Nanobody variants against an actinomycete ATPase

The target, an ATPase from Actinomycetes or one domain of it: MTTDFDRIEREIVIDASAQRVWDLVSEPGWYINDERITEHRIERDGDVAIVTDPTHGRFAFRTVTLDEPRYAAFRWHIDADDLDSSSTLVEFWITPAPSGVVLRVVESGFAALDEPEADRRSRFDDHSGGWTLELGLARKFLVGAAADA

The starting binder, a 126-residue nanobody: QVQLVETGGGLVQPGGSLRLSCTASGFEFDFGLMNWVRQAPGKGLEWLSGINLFSGRTYYADSVKGRFTISRDNAKNTLYLQMNSLQPDDTAVYFCAKSRFVMNGGPPNIGGFAYWGQGTQVTVSS

Modelled complex:
């Protein structure tokens, strides 16, 4: 098992308040989107959230930490029907910047996922591109929506 | 509106080669897995190959590994499939396809592909 497919880190500067960014990223699975930030069907039970997308199916998350408005952490399970299934850790940091904030995401634990190596690599590749895309959508939503309003 | 358009199909003799193209519009050609799928006469859909637009990593079904090569040209928003050593059982309609959400992970799942081209016919005459 190689460690070169274990951890993704991405960040983006957003010209918005920490609270506006927090309101978005503190929702489990806020990043399950097509081409724009969308509202999600979420069923909650304690620290567990099941997010349902009509096309892509169900996603299971467990909240680890909510330190509003600066840090949120979730487990993202590989099997939405088994909350004991292996998971990656998804962490969001919101820190001050000269104009707005820096939103940083780290997803880690891909190498330890309980699935075949080819599937772990595919998931890592998908998420490596996906975080770049989803952070861009977040900025567009948080800044562009305010500008349009 | 996402649009995928396949070209390059046609009639070829056994052992021959063809290069298929899929031109994409309506989304950023930067992220996600782009896929080739085929449907032989009277058969179901068969996933053949995928390329992650971000990483460039390629994936192949065992049935085509070594004979087919997937590639892309991001400047032209175009996906390619180079098909060599074609045989009569490669006769099919060939589609390019993509899911909407790019972070699904795991093996390619045809049921999760939301965007499909119209298909291009490849016929390998025996």
């Amino acid at each position: 098992m190689t460690t070169d497919f274990d951890r993704i880190e991405r960040e983006i500067v957003i010209d918005a308040s920490a609270q506006r960014v927090w309101d978005l990223v503190s929702e489990p699975g806020w990043y399950i989107n097509d081409e724009r930030i969308t509202e999600h069907r979420i069923e909650r039970d304690g620290d567990v959230a099941i997010v349902t997308d009509p096309t892509h199916g169900r996603f299971a998350f467990r909240t680890v930490t909510l330190d509003e408005p600066r840090y949120a952490a979730f487990r993202w399970h590989i099997d939405a029907d088994d909350l004991d299934s292996s998971s990656t850790l998804v962490e969001f940091w919101i820190t001050p910047a000269p104009s707005g904030v820096v939103l940083r995401v780290v997803e880690s634990g891909f190498a330890a996922l309980d699935e075949p190596e080819a599937d772990r690599r595919s998931r890592f590749d998908d998420h490596s591109g996906g975080w770049t895309l989803e952070l861009g959508l977040a900025r567009k939503f948080l800044v562009g929506a305010a500008a349009d309003a | 509106q996402v649009q995928l358009v396949e070209t390059g199909g046609g009639l070829v003799q056994p052992g021959g080669s063809l290069r298929l193209s899929c031109t994409a519009s309506g989304f950023e050609f930067d992220f996600g897995l782009m896929n080739w799928v085929r449907q032989a006469p009277g058969k179901g859909l068969e996933w053949l190959s995928g390329i992650n637009l971000f990483s460039g990593r390629t994936y192949y079904a065992d049935s085509v590994k070594g004979r087919f090569t997937i590639s892309r040209d991001n400047a032209k928003n175009t996906l390619y499939l180079q098909m060599n050593s074609l045989q009569p059982d490669d006769t099919a309609v060939y589609f390019c396809a993509k899911s909407r959400f790019v972070m699904n992970g795991g093996p390619p799942n045809i049921g999760g592909f939301a965007y499909w081209g119209q298909g291009t016919q490849v016929t390998v005459s025996s």

The site has two neighbouring parts: a target helix running from Ser122 to Glu134, and a patch of loops and strands that includes Tyr31 to Glu35, His56, Phe59 and Trp76. At the start, the nanobody's CDR1 and CDR2 loops lie against the helix, while CDR3 reaches both parts. Numbering is sequential along each chain and follows no antibody scheme.

Structures and outcomes alike are computed rather than measured, with each effect drawn from comparing predicted interfaces. Every round makes one or more swaps in the incumbent, the best binder so far, and is judged against it.

1. Could F54M/F101L/P107T weaken the predicted interaction? Yes, it likely weakens it greatly, and the start remains the incumbent. Beforehand, binder Phe54 rests on target Ser128 and Gly129, binder Phe101 meets target Ile32, His56 and Phe59, and binder Pro107 has no stable contact. The variant cannot be placed on the target with confidence. Losing two aromatic rings is a plausible cause, but the swaps cannot be judged separately.

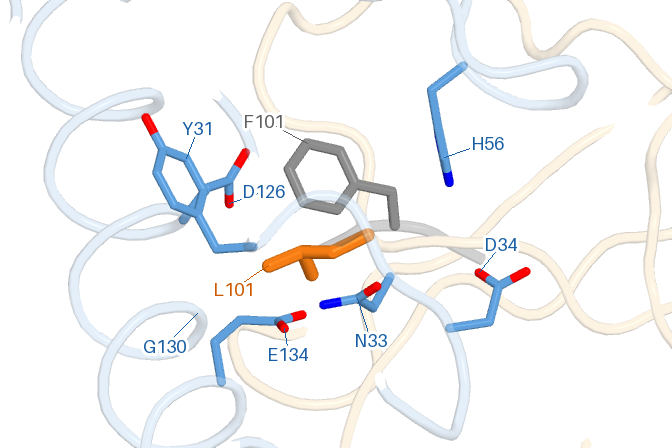
F101L, with the old side chain in gray, the new one in orange, and target residues including Tyr31, Asp34 and His56 in blue. In every panel, a dashed line is a polar contact in that particular model; the discussion ignores those that don't recur across predictions.

2. What does L33R do to predicted affinity? It raises it sharply, and the variant becomes the incumbent. Neither leucine nor arginine at this CDR1 position holds a steady contact, so direct contacts do not explain the gain. Elsewhere, binder Phe31 and Asn52 now pack against target Asp126, and binder Ser55 against target Ser122. A positive charge may suit the acidic face of this helix.

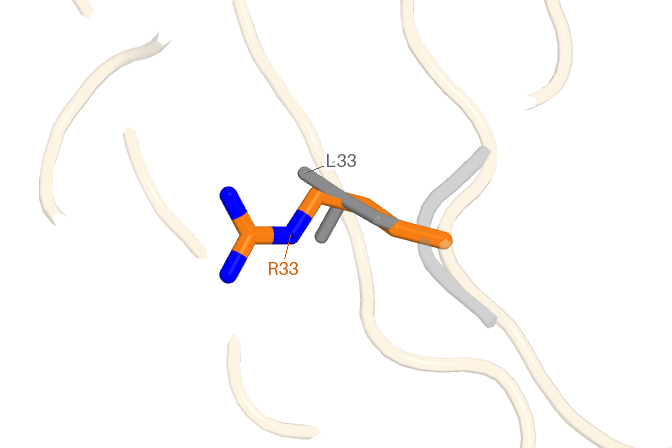
L33R, with the old binder laid onto the new pose and no target residue near enough to draw.

3. Should R100P/N104A/P108G count as a predicted gain in binding? Yes, it gains, and all three CDR3 swaps are carried forward. Binder Arg100 had a salt bridge to target Glu35; Pro100 instead lies against target Asp34, Thr55 and His56. Binder Asn104 had hydrogen bonds to target Arg123 and His127; Ala104 leans on target His56. Binder Gly108 gives up the proline's faint contact. The pose shifts, and binder Arg33 now forms a hydrogen bond to target Ser122 and a salt bridge with Asp126. The new seating may outweigh the lost polar bonds, though no single swap can take the credit.

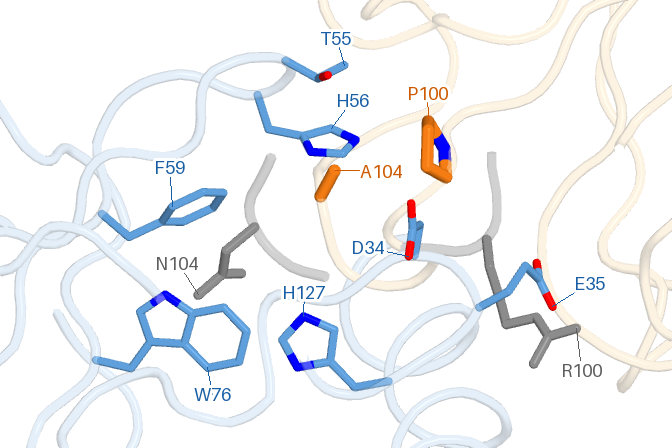
R100P/N104A among target Asp34, Glu35, Thr55, His56 and His127.

4. If we introduce F54Y/M103F/A104G, should we expect the binder to improve? No, expect a steep decline, so the incumbent stays. In CDR2, Tyr54 keeps the contacts with target Ser128 and Gly129. In CDR3, Met103 sits among target Trp76, His127, Gly130 and Trp131, and Phe103 reaches these plus Tyr31 and Glu134. However, binder positions 99, 100 and 104 all let go of target His56. A rigid ring may fit less well than flexible methionine, or glycine may loosen the loop; this round cannot tell.

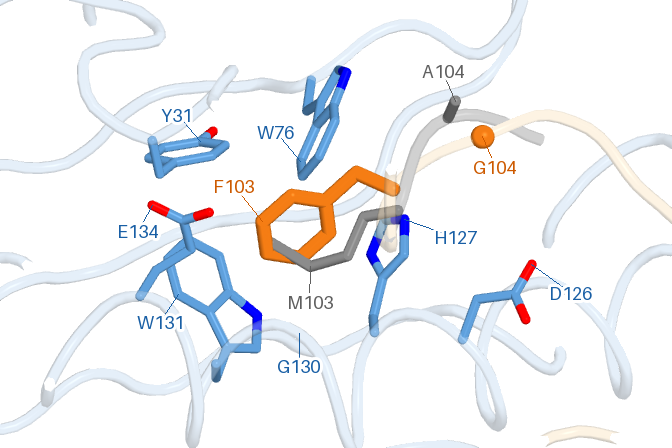
M103F/A104G beside target Tyr31, Trp76, His127, Gly130 and Trp131.

5. Could M103N weaken the modelled interaction? Yes, it likely does, and Met103 is kept. Binder Asn103 leaves the pocket formed by target Trp76, His127, Gly130 and Trp131 and only grazes target Phe59. The pose moves, with binder Phe101 leaving target Tyr31 and gaining contacts on the helix. A short, polar amide is probably a poor filling for a largely aromatic pocket.

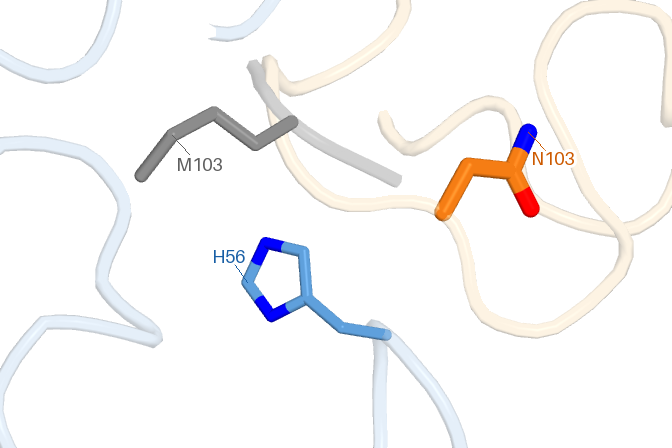
M103N near target His56, with the old binder laid onto the new pose.

6. What does F54V do to computed affinity? It reduces it greatly, and the incumbent holds. Binder Phe54 covers target Ser128 and Gly129, whereas Val54 makes no lasting contact. Binder Asn52, Arg57 and Tyr59 also lose contacts with target Asp125, despite new hydrogen bonds nearby. Serine and glycine leave a flat, exposed stretch of helix, which a ring can cover and valine seems too short to reach.

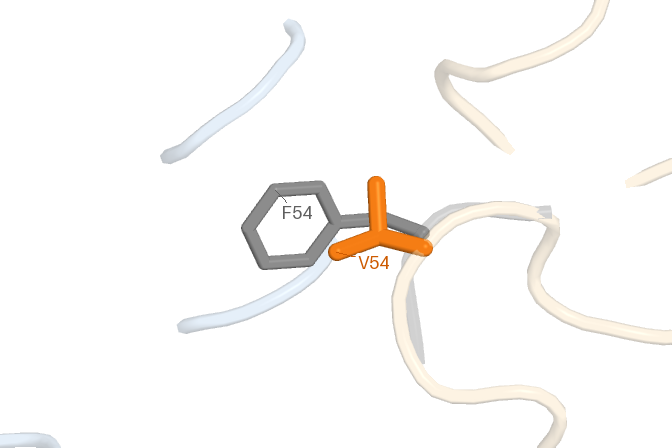
F54V, with the old binder overlaid on the new pose and no target residue within drawing range.

7. Should S99R be considered a predicted gain-of-binding variant? Yes, it is expected to gain binding, and it becomes the incumbent. In CDR3, Ser99 forms a hydrogen bond to target His56, and Arg99 packs against that residue instead, while binder Pro100 withdraws from it. Binder Met103 gains a backbone hydrogen bond to target His127, and binder Tyr115 both touches and hydrogen-bonds to target Asp34. The long side chain may offer the histidine more surface and help settle the loop.

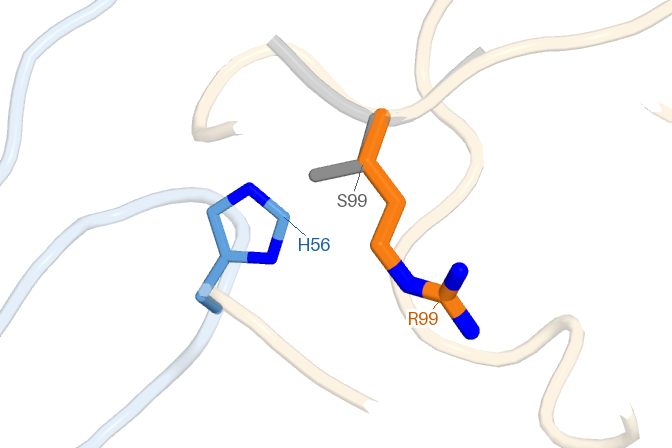
S99R next to target His56.

8. If we introduce Y59S, should we expect a better binder? No, expect a decline; the tyrosine stays. This CDR2 residue lies against target Ser122 and makes a hydrogen bond to target Asp125, and serine does neither. Both carry a hydroxyl, but it apparently takes the length of the ring to deliver it to the helix.

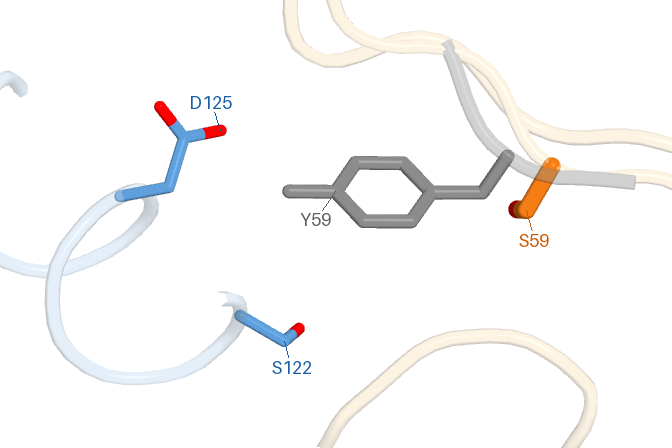
Y59S with target Ser122 and Asp125.

9. Could E28D/R99E/G106L weaken predicted binding? Yes, it likely does, and the swaps are dropped. In CDR1, either acid at position 28 merely brushes target Glu35. In CDR3, Glu99 loses target His56, while Leu106 reaches target Asp119 and Arg123, where glycine had only skimmed the helix. Binder Arg33, Tyr59 and Met103 each lose a hydrogen bond. Reversing a charge near an acidic site may hurt, but the added leucine could also be responsible.

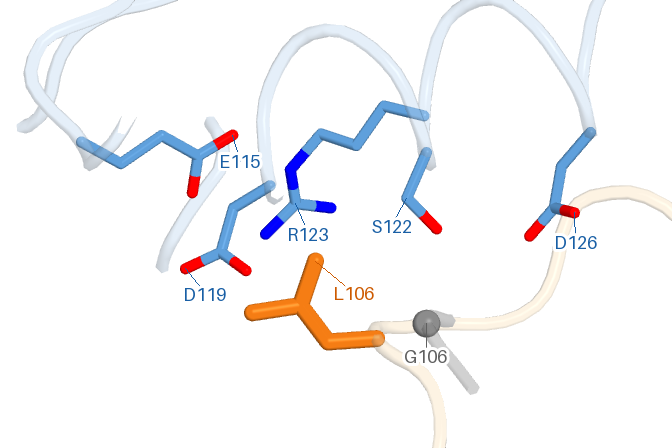
G106L facing target Asp119, Ser122, Arg123 and Asp126.

10. What is F54G expected to do to affinity? It should reduce it severely, so Phe54 remains. With no side chain, binder position 54 loses target Ser128 and Gly129, and added CDR3 contacts do not compensate. Together with the valine result, this suggests that covering that stretch of helix matters in itself.

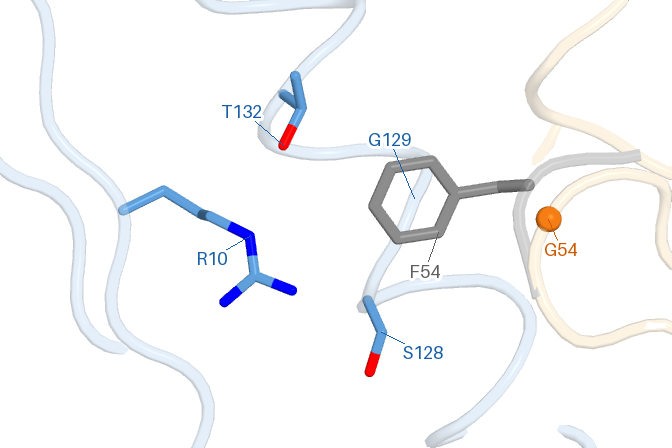
F54G beside target Arg10, Ser128, Gly129 and Thr132.

11. Should F31W count as a modelled gain in binding? No, it is predicted to lose a great deal and is set aside. Both rings at this CDR1 position lie on target Gly129, Thr132 and Leu133. Elsewhere, binder Tyr115 stops packing against target Asp34 and binder Pro100 regains target His56. These small changes do not explain so large a drop; perhaps the bigger indole fits the same surface less comfortably.

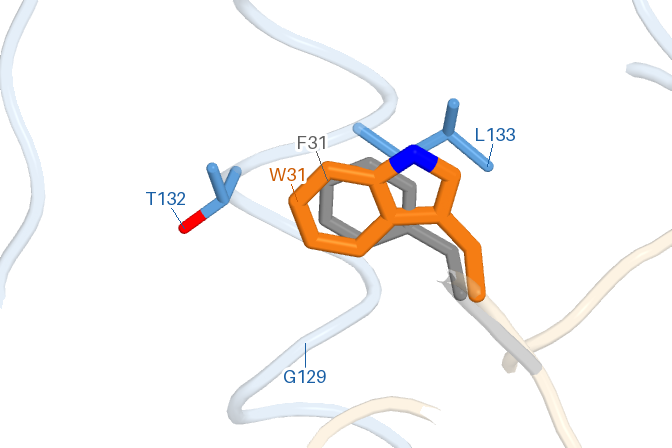
F31W against target Gly129, Thr132 and Leu133.

12. If we introduce F101Y/M103L/G105R, should we expect improvement? No, expect a large decline, leaving the incumbent in place. Binder Phe101 nestles among target Tyr31, Ile32, His56, Phe59 and Trp76. Tyr101 keeps only His56 of these and meets target Gly130 and Leu133 instead. Binder Leu103 loses target Gly130, Trp131 and the backbone bond to His127, while picking up Phe59. Binder Arg105 bonds to the backbone of target Ile78, whereas glycine only grazed Asp126. A hydroxyl may be unwelcome in the nonpolar cluster, or branched leucine may fit badly, but neither is tested alone.

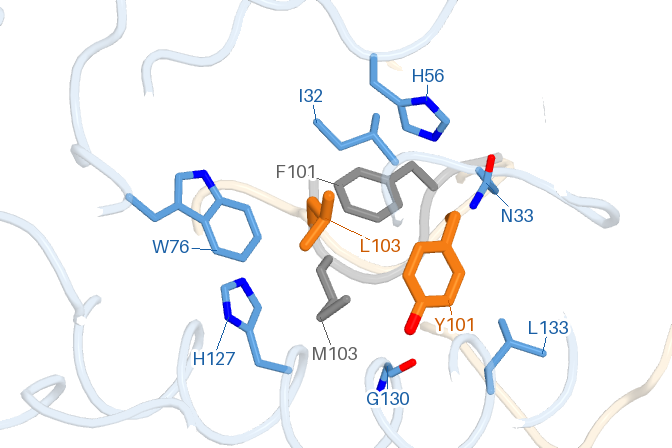
F101Y/M103L among target Ile32, His56, Trp76, His127, Gly130 and Leu133.

13. Could S55Y weaken the computed interaction? Yes, it likely weakens it greatly, and the serine is retained. In CDR2, Ser55 forms a hydrogen bond to target Asp125. Tyrosine instead packs against target Asp125 and Ser128 and bonds to the latter, while binder Asn52 also loses a bond to Asp125. The bulky ring probably disturbs the polar network around that aspartate.

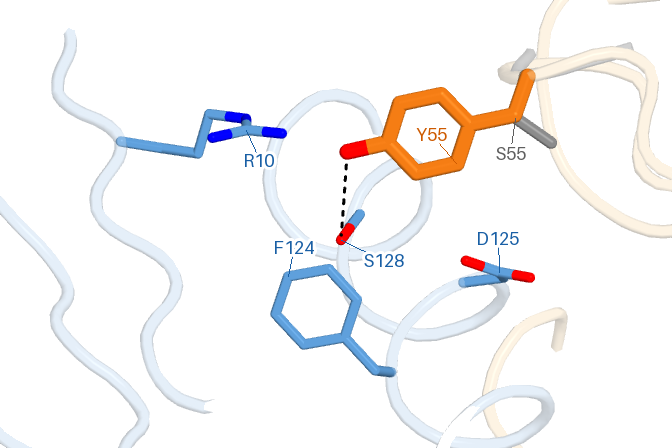
S55Y with target Arg10, Phe124, Asp125 and Ser128.

14. What does E28D/S55T/M103F do to predicted affinity? It cuts it sharply, and the incumbent stands. Binder Asp28 loses a marginal contact with target Glu35, and binder Thr55 preserves the hydrogen bond to target Asp125. Binder Phe103 again touches more residues than methionine but lacks the backbone bond to target His127. Binder Phe31 slips off target Gly129, and binder Arg99 off target His56. Both variants containing M103F fare badly, which casts suspicion on it without isolating it.

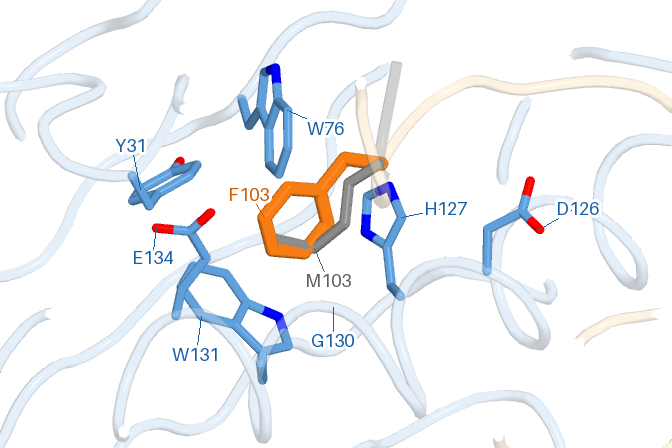
M103F surrounded by target Tyr31, Trp76, His127, Gly130, Trp131 and Glu134.

15. Should K98H be considered a predicted gain-of-binding variant? No, a heavy loss is expected, and the lysine stays. Lys98, at the base of CDR3, only just reaches target Glu35, and histidine has no stable contact. Binder Phe27 loses target Glu35, and binder Phe31 loses target Gly129 and Thr132. The lysine's own contact is too slight to explain this, so it may act by supporting the loops or through its charge.

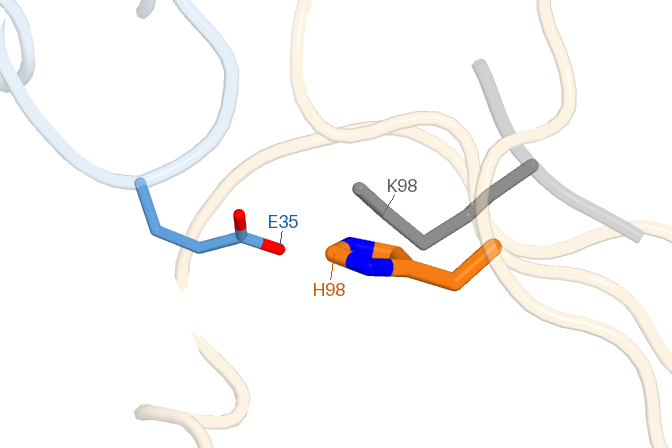
K98H near target Glu35.

16. If we introduce F101G, should we expect the binder to do better? No, expect it to do far worse; Phe101 is kept. Glycine gives up all the packing with target Tyr31, Ile32, His56, Phe59 and Trp76. New backbone hydrogen bonds, from binder Gly101 to target Asp34 and from binder Pro100 to target His56, appear to be no substitute for a ring buried in this cluster.

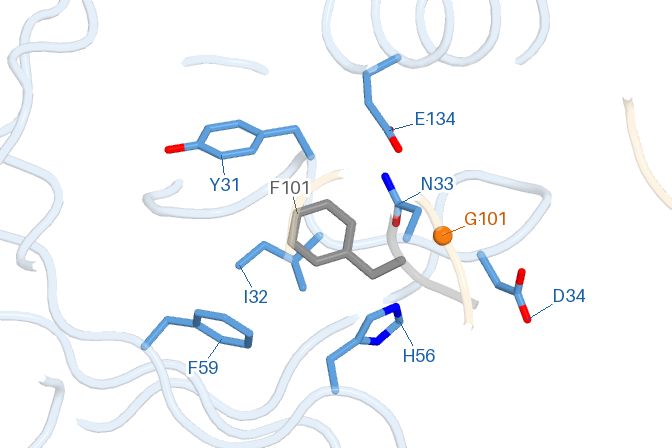
F101G among target Tyr31, Ile32, Asp34, His56 and Phe59.

17. Could G112A weaken the predicted interaction? Unlikely; it should stay similar, and the incumbent is retained. Glycine and alanine at this CDR3 position both just skim target Thr55 and His56, so there seems to be room for a methyl group. Binder Arg99 gains a salt bridge with target Asp126, with no clear benefit.

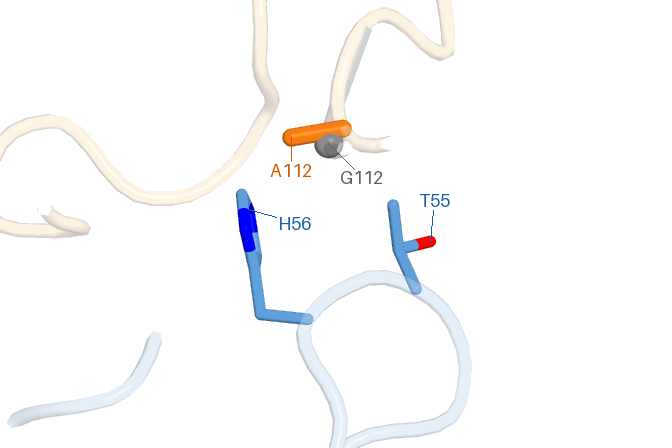
G112A beside target Thr55 and His56.

The best design overall is the incumbent from round 7, carrying L33R/S99R/R100P/N104A/P108G. Its interface is confidently modelled, and it is predicted to bind far better than the start.

Its sequence: QVQLVETGGGLVQPGGSLRLSCTASGFEFDFGRMNWVRQAPGKGLEWLSGINLFSGRTYYADSVKGRFTISRDNAKNTLYLQMNSLQPDDTAVYFCAKRPFVMAGGPGNIGGFAYWGQGTQVTVSS

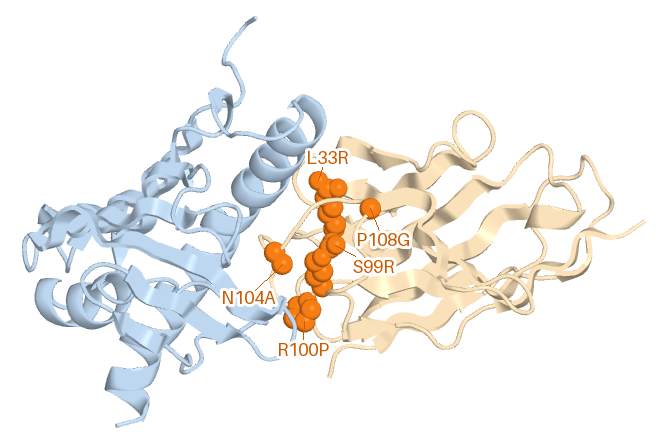
The whole final complex, with the target in pale blue, the binder in pale orange and the side chains that differ from the start as orange spheres.

For this target, the predictions favor a binder built around four nonpolar side chains. Phe101 fills the cluster around target Tyr31, Ile32, His56, Phe59 and Trp76, and flexible Met103 fits beside target His127, Gly130 and Trp131. Phe54 and Phe31 cover the helix around target Gly129.

Around these, the predictions favor polar partners for the helix's acids: binder Arg33 for target Asp126, and binder Asn52, a small Ser55 and a long Tyr59 for target Asp125. In CDR3 they favor Lys98 at the base, Arg99 against target His56, and Pro100, Ala104 and Gly108 taken as a set.

They disfavor shrinking binder Phe54, Tyr59 or Phe101, placing a short polar residue at 103, and putting tryptophan at 31, tyrosine at 55 or histidine at 98. Phenylalanine at 103 and an acid at 99 are also suspect, though seen only alongside other swaps. Larger side chains that touch more of the target often fare worse here, so the predictions favor keeping the existing packing and hydrogen bonds intact over simply adding contacts.